The target is a type II toxin-antitoxin system toxin of the PemK/MazF family, from Alphaproteobacteria.

Target sequence: MAFDAVTTGSVIGYPYLWRREALAGETAGRKERPVAVAVRLVRPAGDQLILLAITTRQPSGGAGVEIPWPEKQRAGLDVDKRLWIIVSECNFDVVGLSFHLSPSAPLGRFSGSYMKVLREALAQAGGLSLSVSRLE

Starting nanobody, numbered sequentially along the chain: QVQLQESGGGLVQAGGSLRLSCAASGSISNINLSGWYRQAPGKQRELLASISYGGSTAYADSVKDRFTISRDNAKNTVYLQINSLKPEDTAVYYCNSLVILKNGDPEDYWGQGTQVTVSS

All structures and effects here are computed predictions, and none has been confirmed by experiment.

Do the binder swaps A58->F and D108->Y make binding tighter or looser? Far looser, by prediction, with no reliable placement on the target. A58 in CDR2 rested against target L135, and D108 in CDR3 formed a salt bridge with target R43. Tyrosine cannot supply that negative charge, but either swap could be responsible.

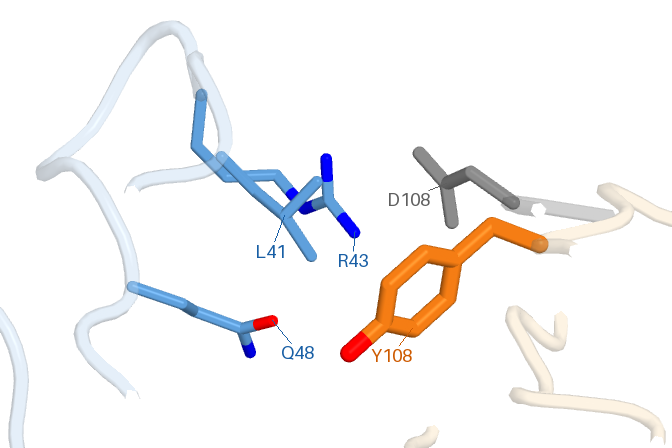
D108->Y laid onto the starting pose near target L41, R43 and Q48, with the old side chain gray, the new one orange and target residues blue. Dashes in these pictures mark polar contacts in a single prediction; the text follows the consensus of the predictions, so the two can differ.

Does L98->F in CDR3 damage binding? It doesn't; predicted binding improves. Leucine touched target L41, I50 and L128, while phenylalanine touches V39, L41 and L128. The larger ring may fill this hydrophobic patch better, even though binder N32 loses its hydrogen bond to target S129. This design becomes the current lead, so later swaps build on F98.

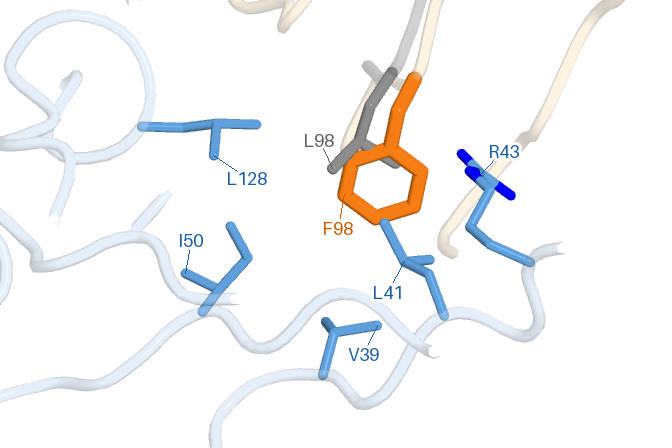
L98->F among target V39, L41, I50 and L128.

What do S50->N and S56->R in CDR2 do to target engagement? Probably weaken it greatly, as the model finds no dependable pose. Binder S50 only grazed target F92, but S56 hydrogen-bonded to target R19 and the backbone of S131. An arginine there might repel R19, though the pairing leaves the cause open.

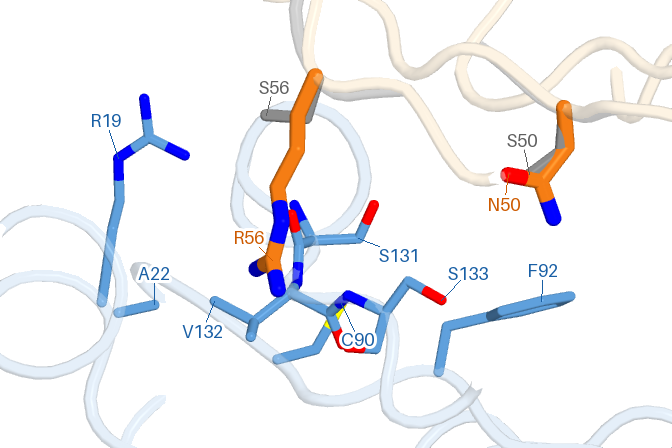
S50->N and S56->R laid onto the lead's pose near target R19, F92 and S131.

With I100->Y and G104->L in CDR3, is the hold tighter or looser? Much looser, the model predicts, and the pose is uncertain. Binder I100 nestled against target R119, L122, A123 and L128, while the backbone of G104 hydrogen-bonded to R119. Either bulkier side chain could crowd the loop against the target's helix.

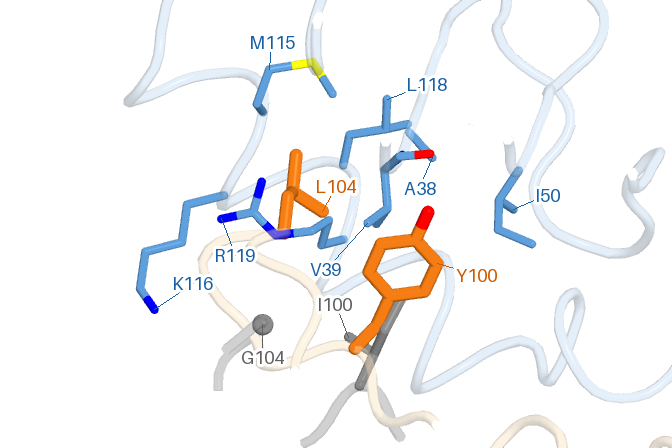
I100->Y and G104->L laid onto the lead's pose near target V39, K116 and R119.

Do S56->E and D108->K harm binding? They do; predicted binding suffers badly, and no convincing complex forms. Glutamate replaces the small serine that bonded to target R19 and S131. Lysine puts a positive charge where aspartate paired with target R43, so repulsion is one plausible cause.

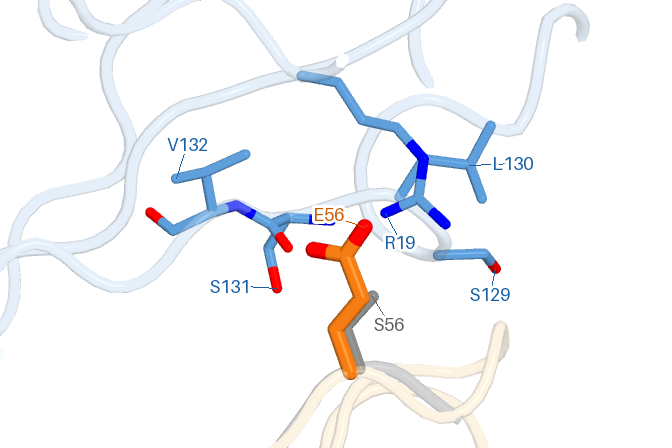
S56->E laid onto the lead's pose near target R19, S129 and S131.

What follows from S50->V together with G104->W? Probably far weaker engagement, without a trustworthy pose. Binder S50 had little contact with target F92 to lose. Glycine allows backbone shapes that tryptophan resists, so the bond from G104 to target R119 may be at risk, although valine cannot be cleared.

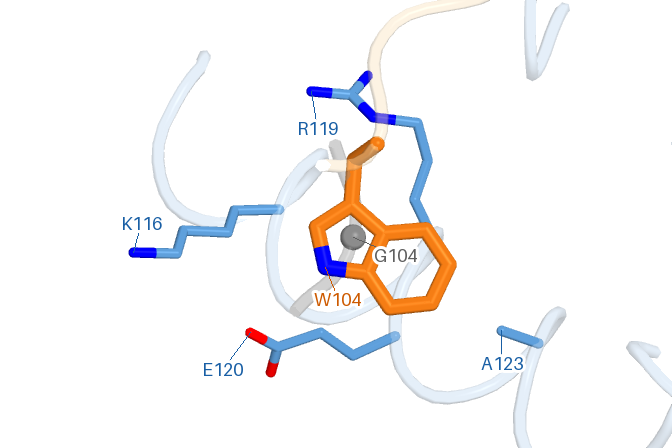
G104->W near target K116, R119, E120 and A123.

Would F98->P with G104->K bind more tightly or more loosely than the current lead? Far more loosely, in a prediction that cannot settle on a pose. Proline removes the binder ring that covered target V39, L41 and L128, and it constrains the backbone. Lysine brings positive charge near target R119, so both swaps are suspect.

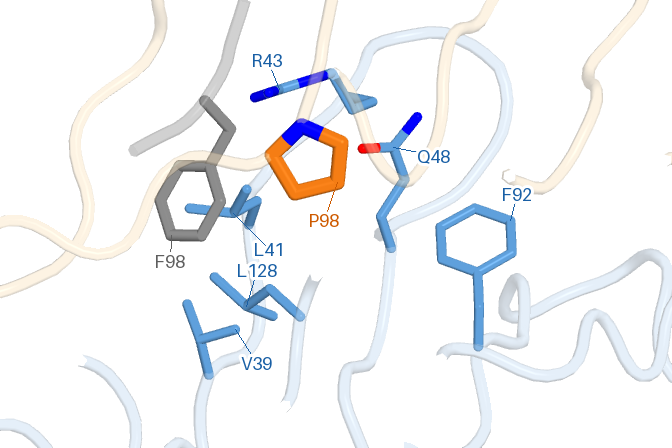
F98->P near target V39, L41 and L128.

Is the pair S56->A and G104->E damaging? It is; computed binding drops sharply and the placement becomes unreliable. Alanine lacks the hydroxyl that binder S56 offered target R19 and S131. Glutamate might seem a good match for target R119, but G104 made that contact through its backbone, so loop shape may matter more than charge.

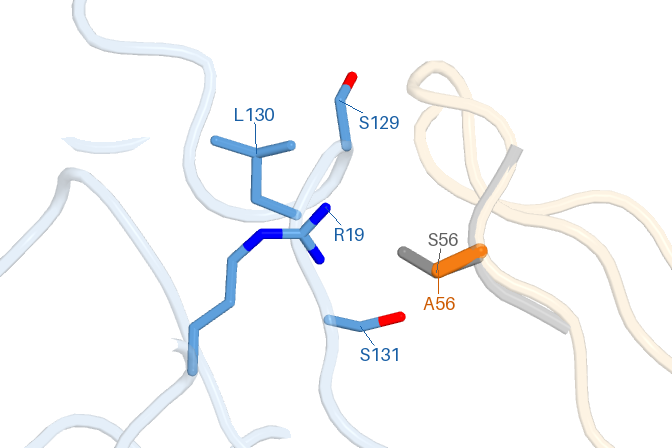
S56->A laid onto the lead's pose near target R19 and S131.

What is the consequence of D108->Y alone? Probably much weaker engagement, with no credible pose. This swap is enough by itself to upset the modelled complex, which suggests that the salt bridge from binder D108 to target R43 is an anchor that an aromatic ring cannot replace.

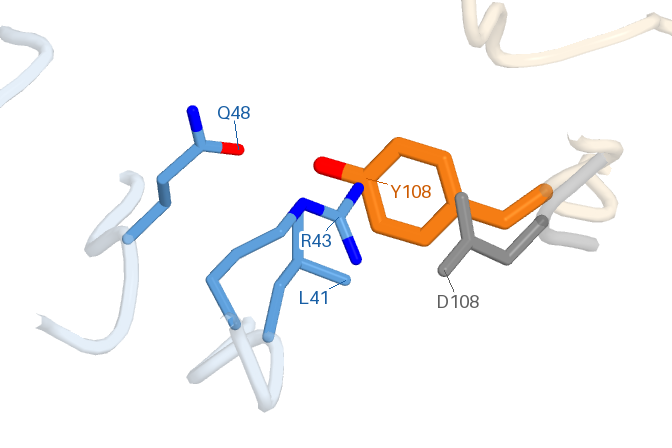
D108->Y laid onto the lead's pose near target L41, R43 and Q48.

Does N103->K in CDR3 tighten or loosen binding? It is predicted to loosen it greatly, leaving the pose in doubt. The backbone of binder N103 hydrogen-bonded to target K116. A lysine could repel that residue or reshape the loop that presents the bond.

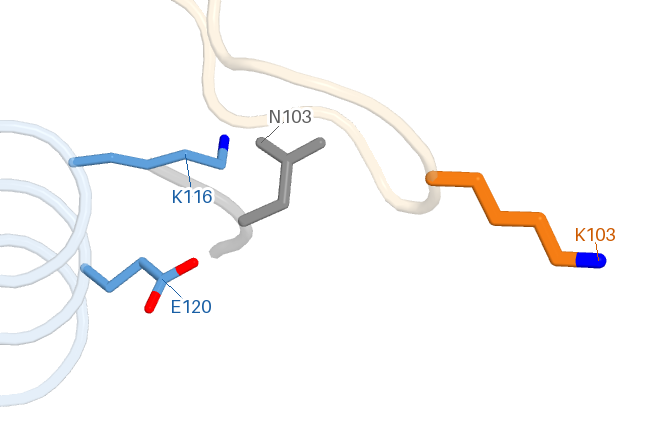
N103->K laid onto the lead's pose near target K116 and E120.

Does binding suffer from I31->N in CDR1 combined with I100->L? It doesn't; modelled binding improves. Binder I31 lay against target G126, whereas asparagine touches A123 and hydrogen-bonds to its backbone. L100 keeps target L122 and L128 but gives up R119 and A123. The new polar contact may help, though the swaps are not separated here. Both join F98 in the current lead.

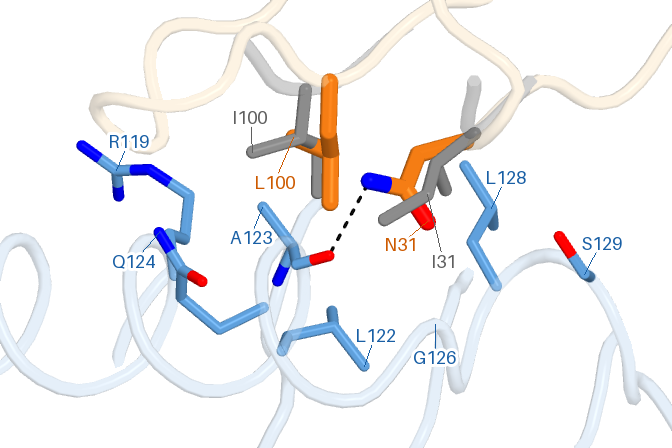
I31->N and I100->L near target L122, A123, G126 and L128.

How does engagement respond to A58->N with N103->K? It is probably far weaker. Binder A58 only brushed target F92, S133 and L135, while asparagine rests on F92 and hydrogen-bonds to S133. However, K103 loses the backbone bond to target K116, and its neighbours G104 and D105 lose their links to R119 and K116. Given its earlier effect alone, the lysine is the likelier cause.

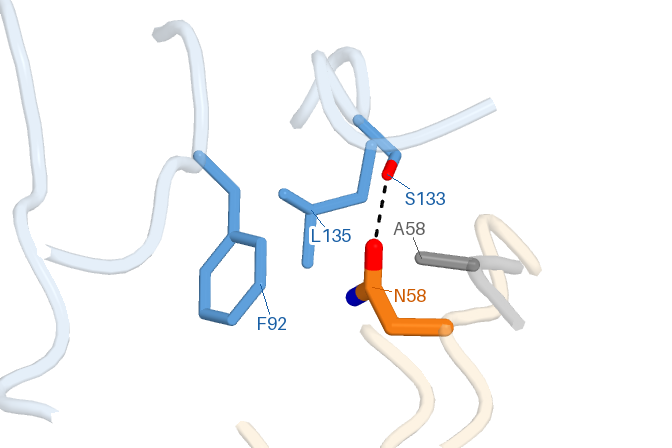
A58->N near target F92, S133 and L135.

Do G54->V and S56->L in CDR2 give a tighter or a looser complex? A looser one, as computed. Both new side chains touch target L130, and valine also meets S129, but the hydrogen bonds to the backbone of S129 and S131 disappear. Binder N103 and D105 also let go of target K116. Hydrophobic contact seems a poor trade for hydrogen bonds along this stretch.

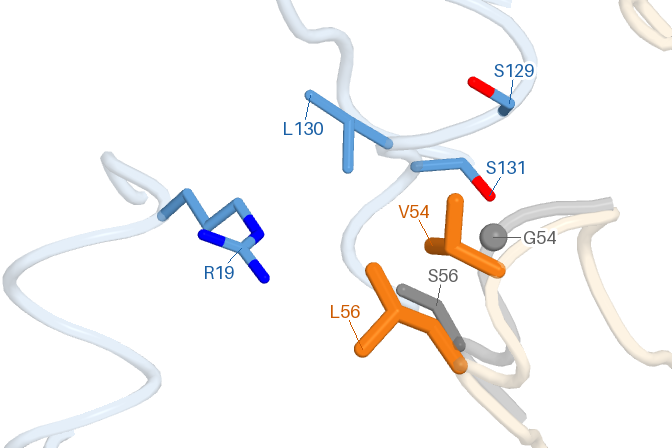
G54->V and S56->L beside target S129, L130 and S131.

Do A58->N and F98->L hurt binding? They do; predicted binding falls steeply. Binder N58 again bonds to target S133, while L98 goes back to touching I50 instead of V39. Binder L100 loses target L128, and N31 shifts from A123 toward G126, L128 and S129. Losing the ring is the likelier problem, since phenylalanine outperformed leucine when that was the only difference.

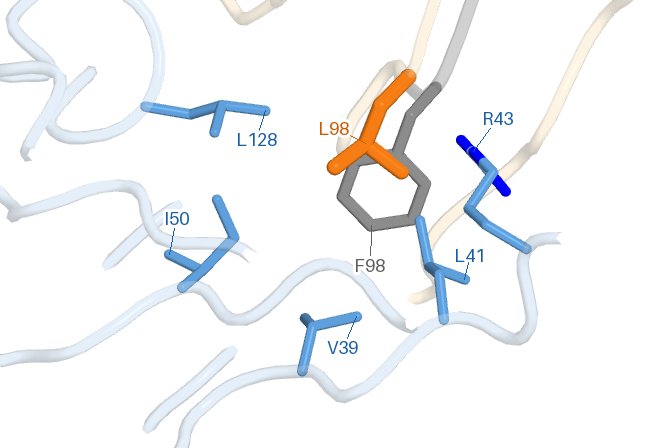
F98->L among target V39, L41, I50 and L128.

What should we expect from L100->I? Probably no real change in engagement, so the current lead stays. Isoleucine keeps target L122 and L128 and adds R119, while binder N31 loses its contacts with A123. Either aliphatic side chain appears to fit, which suggests that the earlier gain owed more to I31->N.

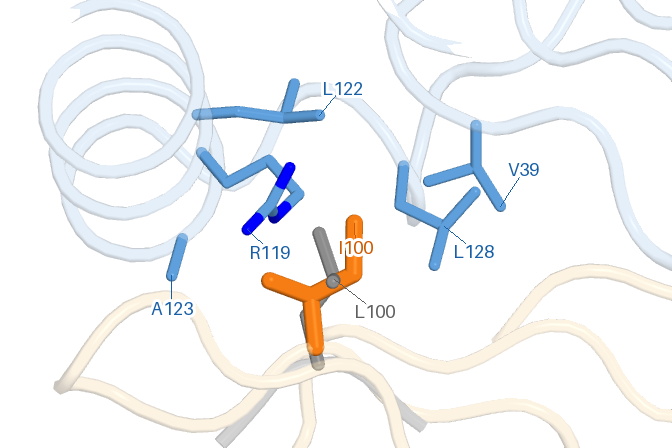
L100->I near target R119, L122, A123 and L128.

With S34->M in CDR1 and A58->N, does the binder hold more tightly or more loosely? More tightly, according to the model. Binder N58 turns alanine's glancing contacts into packing against target F92 and S133, plus a hydrogen bond to S133. Elsewhere, binder L100 trades target L128 for R119 and A123, and G54 loses its bond to S129. Position 34 has no steady target contact before or after, so the contacts cannot explain any part it plays, and neither swap earns sole credit. Both enter the current lead.

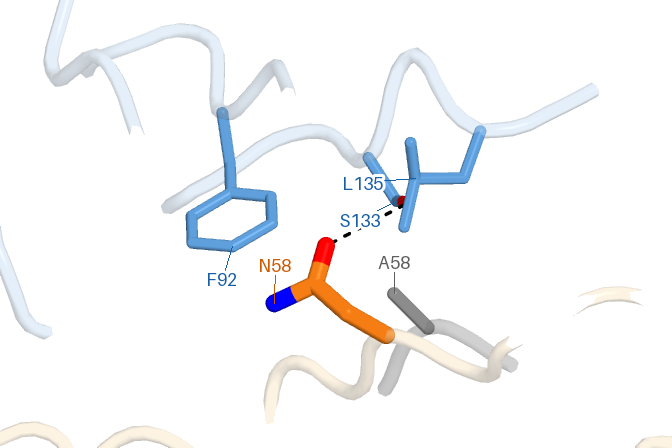
A58->N beside target F92, S133 and L135.

In this background, does D108->Y damage binding? It does; predicted binding suffers heavily, and no firm pose emerges. The gains elsewhere apparently cannot make up for removing the binder's negative charge opposite target R43.

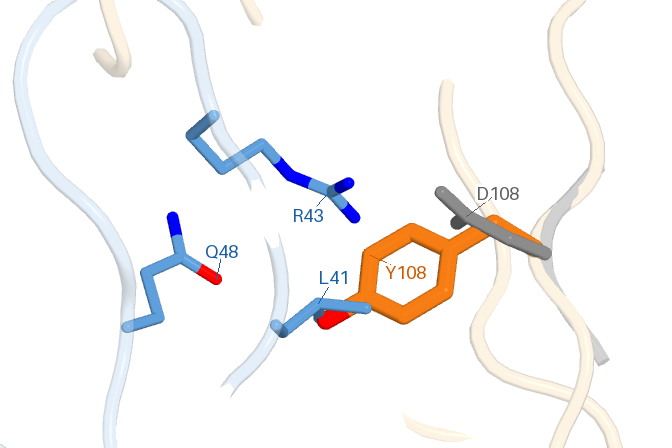
D108->Y laid onto the current lead's pose near target L41, R43 and Q48.

What do T57->L in CDR2 and K102->L in CDR3 mean for engagement? Probably little change, and neither is kept. Binder position 57 only skims target S133 with either residue. K102 hardly reached target E120 and A123, whereas leucine settles against A123 and Q124. That added contact may be offset by the loss of a salt bridge between binder K64 and target E136.

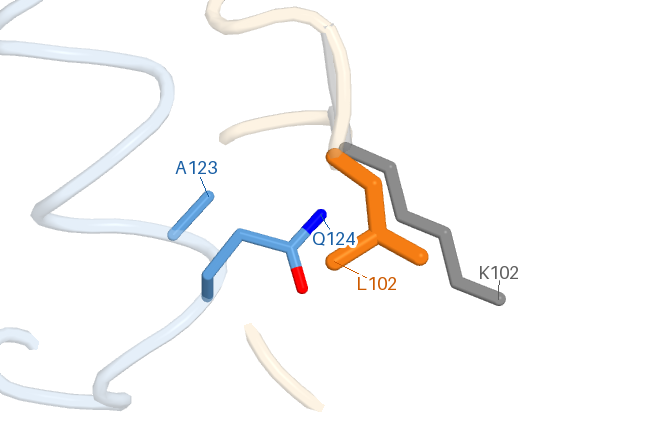
K102->L beside target A123 and Q124.

The best design overall carries I31->N, S34->M, A58->N, L98->F and I100->L. It has a confidently modelled interface and is predicted to bind far better than the starting nanobody.

Its sequence is: QVQLQESGGGLVQAGGSLRLSCAASGSISNNNLMGWYRQAPGKQRELLASISYGGSTNYADSVKDRFTISRDNAKNTVYLQINSLKPEDTAVYYCNSFVLLKNGDPEDYWGQGTQVTVSS

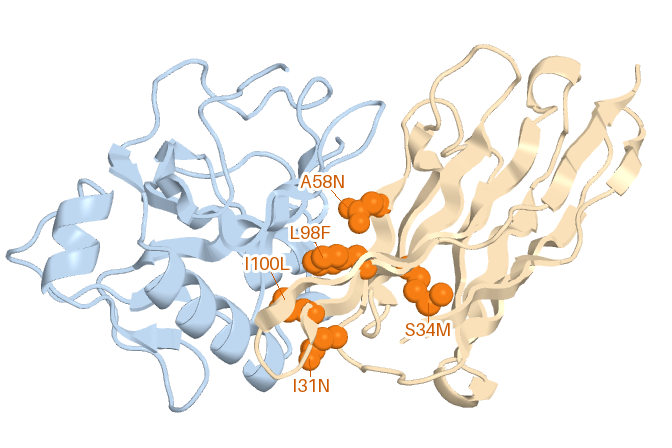
The whole final complex, with the target pale blue, the binder pale orange and the side chains that differ from the start as orange spheres.

For this target, the predictions favor a hydrophobic core flanked by charged and polar contacts. In the core, they favor phenylalanine at binder position 98, against target V39, L41 and L128, and leucine or isoleucine at 100, against L122. Target R43 calls for aspartate at binder 108, supported by the framework residues Y37 and W110. The CDR3 run of N103, G104 and D105 is best left intact to hold target K116 and R119.

Around that core, the predictions lean toward small polar side chains on the binder: asparagine at 31 for the backbone of target A123, serine at 56 for the backbone of S129 and S131, and asparagine at 58 for F92 and S133. The support for N58 comes only in combination with M34.

The clearest things to avoid are tyrosine at binder 108 and lysine at 103, each of which sharply lowers predicted binding by itself. Every design that replaced G104 or S56 also fared worse, although each carried a second swap, so the predictions argue more tentatively for keeping those two.